# Swapping side chains on a nanobody against a Pseudomonas DUF1652 protein

A valine sits between a phenylalanine and a proline on a loop of our target, a DUF1652 domain-containing protein from Pseudomonas. That loop and a largely hydrophobic helical surface form the site for a designed nanobody. Every structure here is modeled, so read each effect on binding as a prediction rather than a measurement.

The target: MMTISFQEARQIIELSFVPLACECKEEEQGITVRLFHAQSGEPQLVVTAIAPERYASIRAISQLVLEIRQELSVAKLRKQMSYSL

The starting nanobody: QVQLQESGGGLVQPGSSLRLSCAASGFTYIYASEHWVRQAPGKGPEWVSSIFELLNIINYATSVKGRFSISRDNPSKTLYLQMNSLRPEDSAVYYCARLDGGGSSSGFGGYDYRGQGTQVTVSS

Folding the sequences together gives this model.
């Protein structure tokens, strides 16, 4: 299994959500990914406690990005349902 | 160093199609996103579309979604923008641009590389 450094993983992840801005912050036991609108700074999603195996390879990162995009879609839907209720 | 050259612009009628090309040369890093950005007279730059080839992630601005299609030919390192159902408001200089490495870069001046641009004019 090919292993990717945190710095490599950060670069890949931060390019994966354009046009949304993305910041990866290294923490004691993994990373936190913050997504926000680039111009306004409006937060869109924060995913914490992402374990190192989730970004140790290109394949893992691809799956992680897909899961985060699904969480973005759920967050958008929840916001829309709140307006309807 | 990466060099980018756009082509394929022109004067067309509304409803027409054009395909823009962007040839890249020099060292190409796999950790880059490639973009189309346009600038109309009297306006700031407007992001149009992006592709992150490494993960096969493609995005469009709302104003062009459904009409424009971004693609890349990996062997030739050529980026394309297929523009269908062109409207007068699509008239602009179109630039291909490249963002290497991560970050929160946005807007026209936040790209690492860009070409000289190709003019697209849509008018009756």

Numbering is sequential along each chain, with no antibody scheme. Each step makes swaps in the parent, the best nanobody so far.

## Glu53Val + Leu54Ile + Phe108Trp

What do two branched CDR2 side chains and a CDR3 tryptophan do? The variant is predicted to bind much more weakly. Of the original residues, only Leu54 has a steady partner, the target's Ile12. Isoleucine branches nearer the backbone and may fit differently, but the variant has no reliable placement to confirm this.

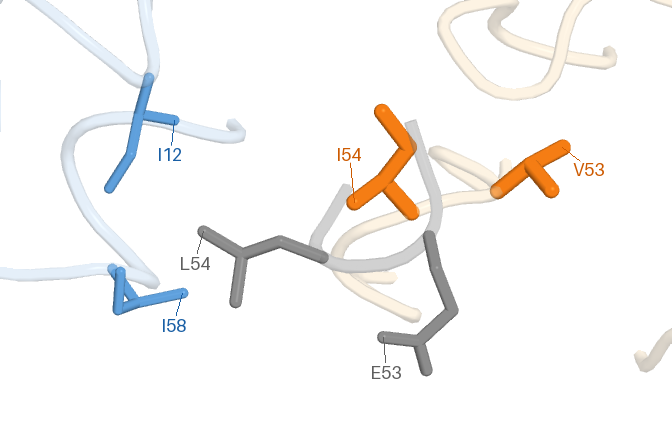
Leu54Ile and Glu53Val near target Ile12 and Ile58, with old side chains gray, new ones orange and target residues blue. Each close-up shows one of several predicted models, with close polar atoms joined by dashes; the text follows the consensus of the predictions, so the two can differ.

## Ser33Ala + Leu54Ile + Asn59Trp

How does that isoleucine fare in different company? This set is computed to be highly unfavorable. In the parent, CDR1's Ser33 grazes target Leu15 and Val18, while CDR2's Asn59 hydrogen-bonds to the Val18 backbone and rests on neighboring Pro19. Helix and loop contacts may both suffer.

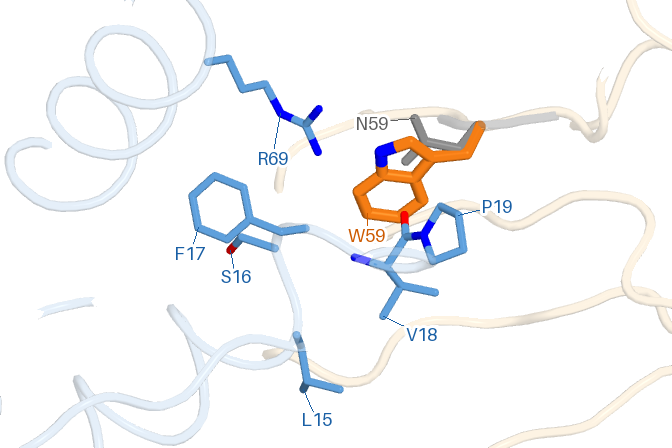
Asn59Trp overlaid on the parent's pose, near target Val18 and Pro19.

## Asn59Trp

And the tryptophan at 59 alone? It is predicted to be strongly deleterious. A bulky indole replaces the small amide that bonds to target Val18, and the nanobody no longer settles convincingly on the site. This parent apparently accommodates the ring poorly.

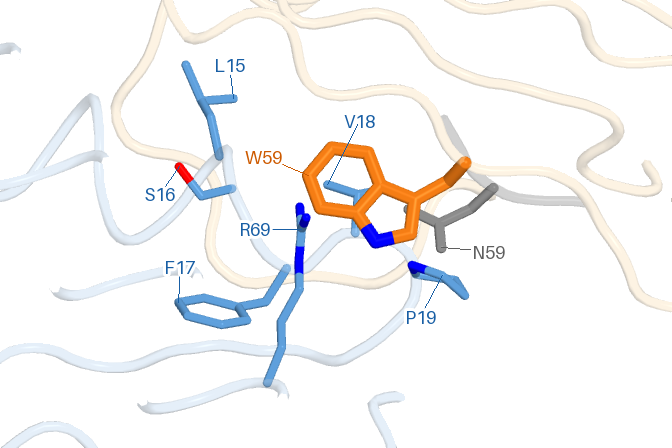
Asn59Trp beside target Phe17, Val18, Pro19 and Arg69.

## Phe52Thr

What happens when CDR2 trades a ring for threonine? Predicted binding becomes much weaker. Phe52 lies across target Ile12, Leu15 and Ser16, and threonine probably covers too little of that helix.

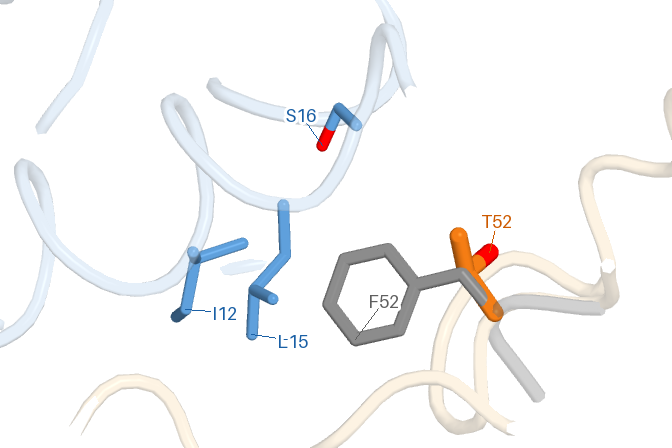
Phe52Thr superimposed on the parent's pose, with target Ile12, Leu15 and Ser16.

## Phe52Asn

How does asparagine do there? The swap is computed to be very unfavorable. An amide can form hydrogen bonds, but in this parent nothing seems to repay the loss of the ring's packing against target Ile12 and Leu15.

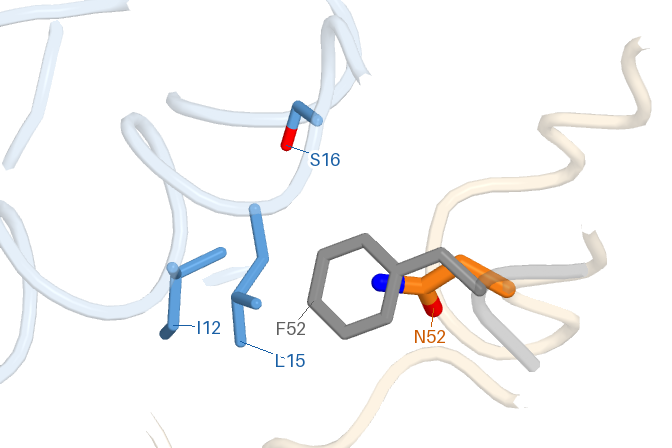
Phe52Asn placed in the parent's pose, facing target Ile12, Leu15 and Ser16.

## Phe52Asn + Asn59Trp + Phe108Trp

What if two tryptophans accompany that asparagine? The design is predicted to bind far more weakly. Both CDR2 swaps were costly alone, one facing the target's helix and the other its loop. Enlarging Phe108, which has no lasting target contact, does not rescue them.

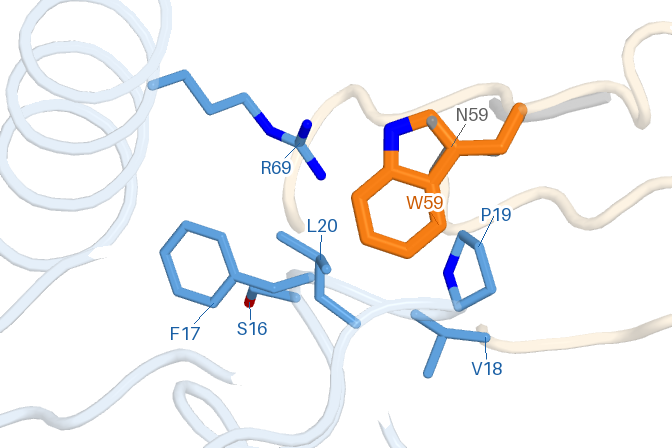
Asn59Trp overlaid on the parent's pose, among target Ser16, Val18, Pro19 and Arg69.

## Tyr31Leu + Ala32Phe + Gly102Asp

What comes of shifting a CDR1 aromatic and adding charge to CDR3? The combination is predicted to be severely deleterious. Tyr31 leans on target Glu8 and Ile12, which leucine may cover less well. Ala32 and Gly102 only brush target Leu15 and Gln11, respectively, though larger replacements could crowd them.

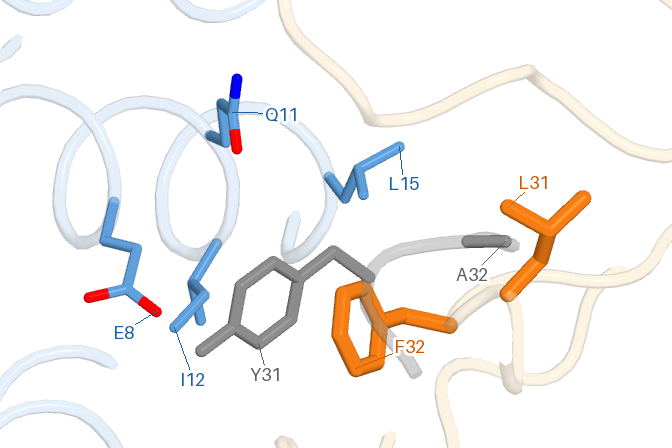
Tyr31Leu and Ala32Phe set onto the parent's pose, near target Glu8, Ile12 and Leu15.

## His35Val + Ser50Val + Gly102Ser

How do two valines and a CDR3 serine fare? They are computed to be strongly unfavorable together. His35 presses against target Val18, and Ser50 skims it. Valines match that residue's greasy character, but perhaps not the shape of the space around it, and the serine could also contribute.

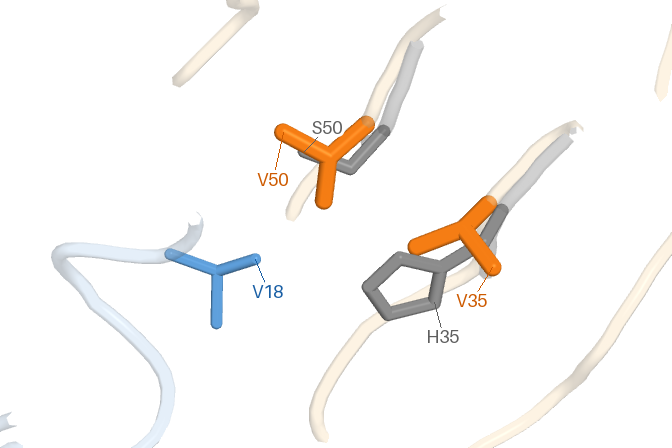
His35Val and Ser50Val around target Val18, superimposed on the parent's pose.

## Ser33His + Leu55Phe + Leu99Tyr

What about a new ring in every CDR? This variant is predicted to bind more weakly, though the drop is smaller than the earlier ones. Leu55 meets target Ile12 and Ser62, and CDR3's Leu99 meets target Leu15. Flat, rigid rings may fit these spots less readily than leucines.

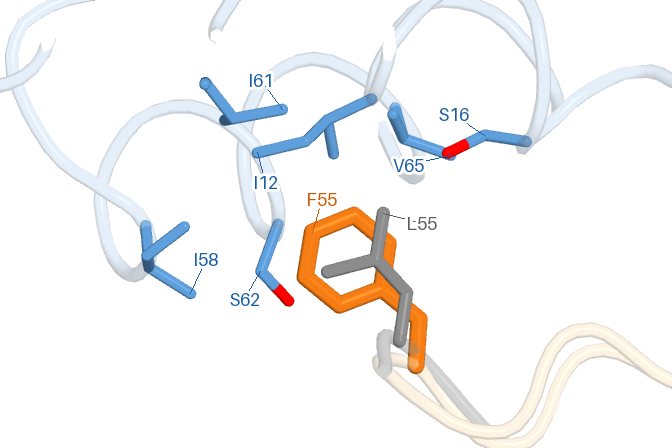
Leu55Phe near target Ile12, Ile61, Ser62 and Val65.

## Ala32Pro + Leu99Ser + Ser104Gly

What follows from a proline in CDR1 and smaller residues in CDR3? Much weaker binding is predicted. Serine removes most of the hydrocarbon that Leu99 offers target Leu15, while proline may distort CDR1 nearby. Ser104 has no stable contact to lose.

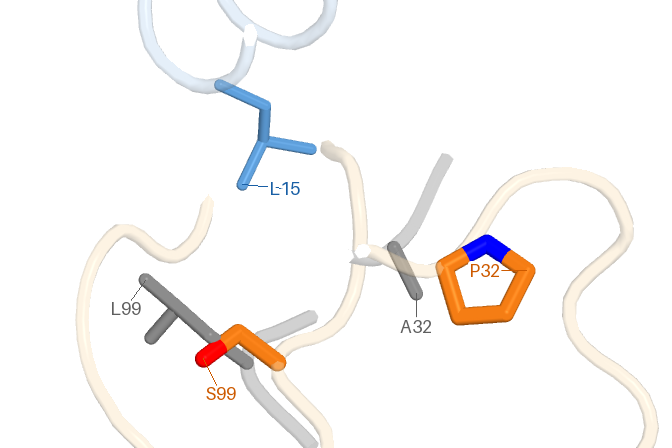
Ala32Pro and Leu99Ser overlaid on the parent's pose, by target Leu15.

## Ser50Thr + Leu55Tyr + Gly103Ala

How does the site take two extra methyl groups and a tyrosine? The step is computed to be very unfavorable. Only Leu55 among these is well engaged, against target Ile12 and Ser62. Both aromatics tried there accompany a loss, hinting at limited room, although neither is tested alone.

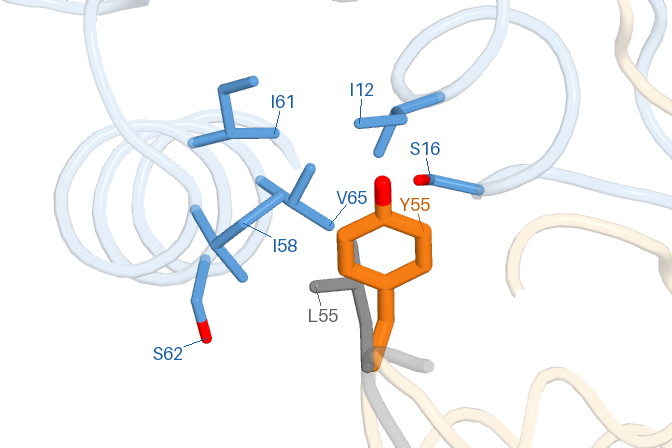
Leu55Tyr placed in the parent's pose, among target Ile12, Ile58, Ser62 and Val65.

## Asn59Trp + Leu99Thr + Phe108Trp

What if the two tryptophans come with threonine at 99? The nanobody is predicted to bind much more tightly, and it becomes the parent.

Trp59 keeps a hydrogen bond to the backbone of target Val18 and spreads over target Ser16, Phe17, Val18 and Arg69. An indole suits this mixed patch, offering both a broad face and a hydrogen-bond donor. Thr99 retains target Leu15 and adds Val18, while Trp108 finds no consistent partner. Elsewhere, the nanobody's Ser33 now bonds to the backbone of target Leu15, and its Tyr111 reaches target Val18.

Since Asn59Trp was costly alone, the smaller residue at 99 may allow a seating that accommodates the ring. No variant isolates Leu99Thr, so the credit belongs to the combination.

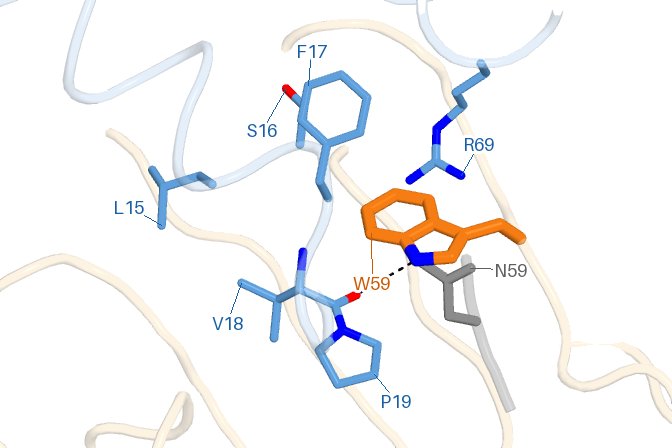
Asn59Trp with target Ser16, Phe17, Val18 and Arg69.

## Phe52Asn

How does this parent respond to asparagine at 52? The swap is again predicted to be strongly deleterious. Without the ring on target Ile12, Leu15 and Ser16, no dependable arrangement emerges, even with Trp59 present.

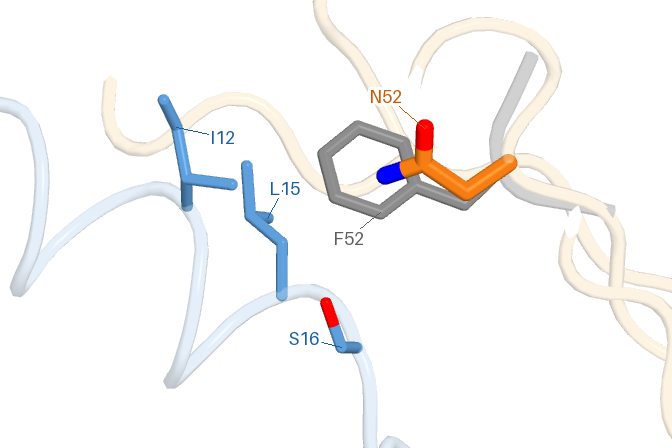
Phe52Asn superimposed on the parent's pose, beside target Ile12, Leu15 and Ser16.

## Phe52Ile + Trp59Asn + Thr99Arg

What does restoring Asn59 do alongside isoleucine and arginine? The result is predicted to bind far more weakly. The rings covering the target's helix and loop both disappear, and a long, charged side chain replaces threonine beside the target's nonpolar Leu15 and Val18. Any of these could be responsible.

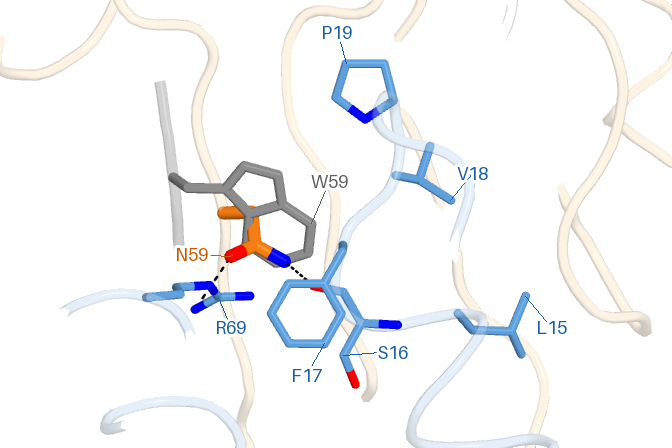
Trp59Asn near target Ser16, Phe17, Val18 and Arg69.

## Tyr31Phe + Ser33Tyr + Leu54Trp

How does a more aromatic face toward the helices perform? It is computed to be highly unfavorable. In this parent, Tyr31 hydrogen-bonds to target Glu8, which a phenylalanine side chain cannot do. Big rings may also overfill the spaces where Ser33 meets target Leu15 and Leu54 meets target Ile12 and Ile58.

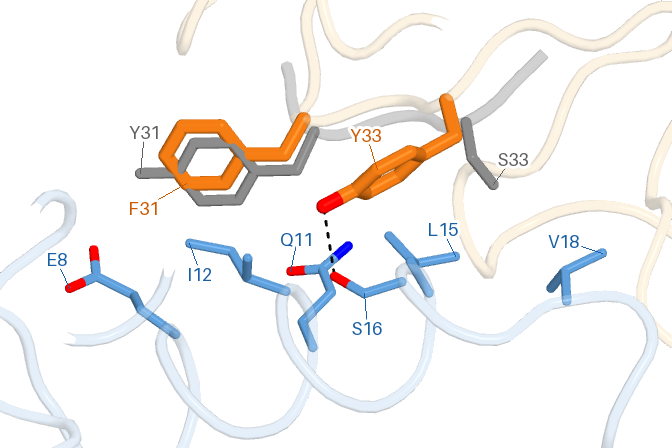
Tyr31Phe and Ser33Tyr with target Glu8, Ile12 and Leu15.

## Tyr29Ser

What does shrinking this CDR1 tyrosine do? The swap is predicted to be beneficial and is carried forward. Neither side chain touches the target steadily, so direct contacts do not explain it. The backbone of the nanobody's Leu55 gains a hydrogen bond to target Ser62, possibly through a small shift of the loops.

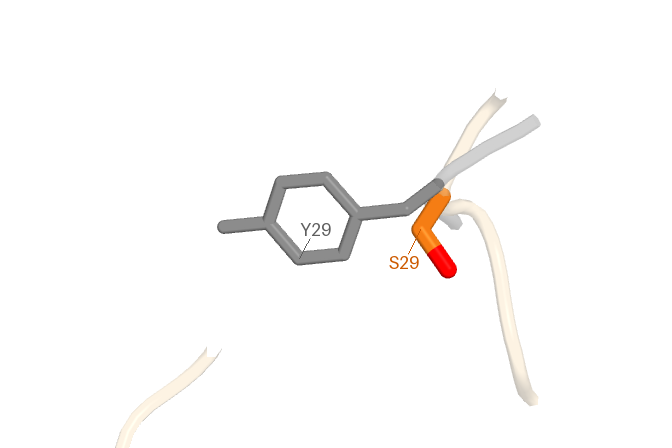
Tyr29Ser, with no target residue near enough to draw.

## Ser33Ala + Phe52Asn + Glu53Val

What happens when asparagine at 52 arrives with alanine and valine? This design is predicted to bind more tightly and takes over as parent.

Asn52 replaces aromatic packing with hydrogen bonds to target Ser16 and the backbone of target Ile12. Ala33 loses serine's hydrogen bond but stays against target Leu15, and Val53 has no steady partner. The nanobody's Ile57 gains target Ser62, Val65 and Leu66, while its Leu55 loses the bond to Ser62 and its Thr99 lets go of Val18.

Each swap has appeared earlier in a losing variant. Together, on this parent, they may let CDR2 settle where the amide finds partners, but their separate contributions are unknown.

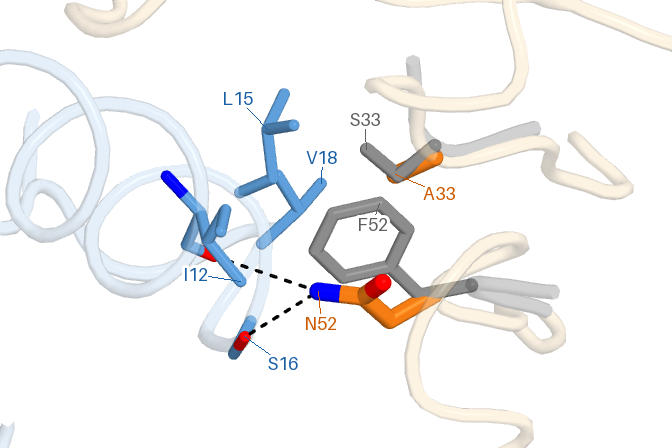
Phe52Asn and Ser33Ala beside target Ile12, Leu15, Ser16 and Val18.

## Trp59Glu + Thr99Tyr + Ser104Leu

What about an acid at 59 and larger CDR3 residues? The set is predicted to be severely deleterious. Glutamate could in principle pair with target Arg69, but it lacks tryptophan's broad surface. Tyrosine may crowd target Leu15, where threonine fits, and Ser104 has no contact that offers a clue.

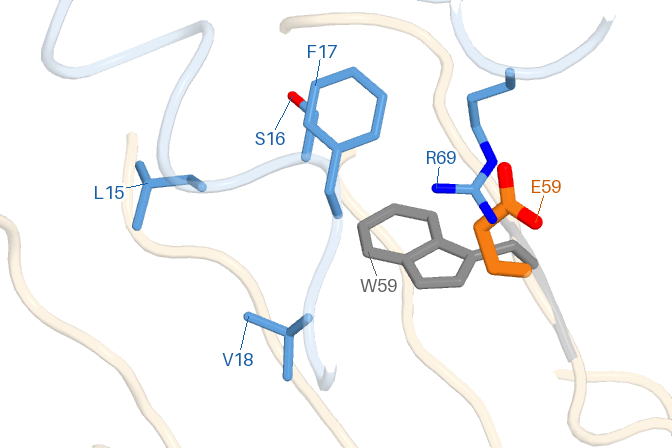
Trp59Glu overlaid on the parent's pose, near target Phe17, Val18 and Arg69.

## What this target wants

The best design carries Tyr29Ser + Ser33Ala + Phe52Asn + Glu53Val + Asn59Trp + Leu99Thr + Phe108Trp. It is predicted to bind much more tightly than the start, with a confidently modeled interface.

Its sequence: QVQLQESGGGLVQPGSSLRLSCAASGFTSIYAAEHWVRQAPGKGPEWVSSINVLLNIIWYATSVKGRFSISRDNPSKTLYLQMNSLRPEDSAVYYCARTDGGGSSSGWGGYDYRGQGTQVTVSS

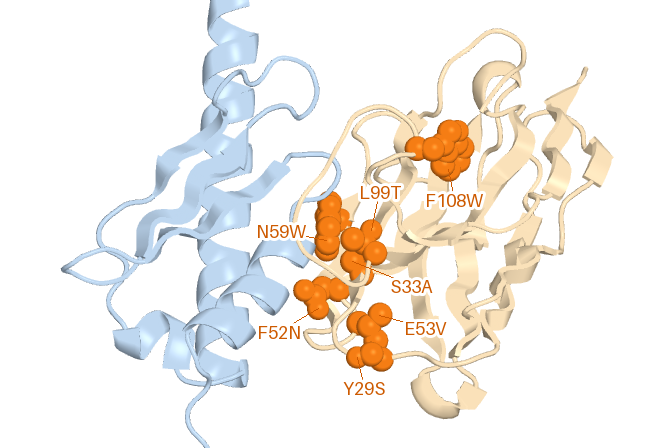
The final complex, with the target pale blue, the nanobody pale orange and side chains changed from the start as orange spheres.

The predictions favor broad cover for the target's loop. Nanobody Trp59 combines packing with a bond to the backbone of target Val18, His35 and Tyr111 flank that valine, and framework Trp47 rests on target Pro19.

On the helices, they favor keeping Tyr31 against target Glu8 and Ile12, and the aliphatic Leu54, Leu55 and Ile57 across the target surface formed by Ile12, Ile58, Ile61, Ser62, Val65 and Leu66. Compact side chains at 33 and 99 suit target Leu15. Position 52 can use a phenyl ring or, in the final setting, a hydrogen-bonding asparagine.

The predictions discourage rings at 33, 54, 55 and 99, and charge at 59 or 99, though all that evidence comes from combined swaps. Above all, they favor keeping successful swaps together: Asn59Trp and Phe52Asn are each computed to be unfavorable alone, yet both belong to the best design.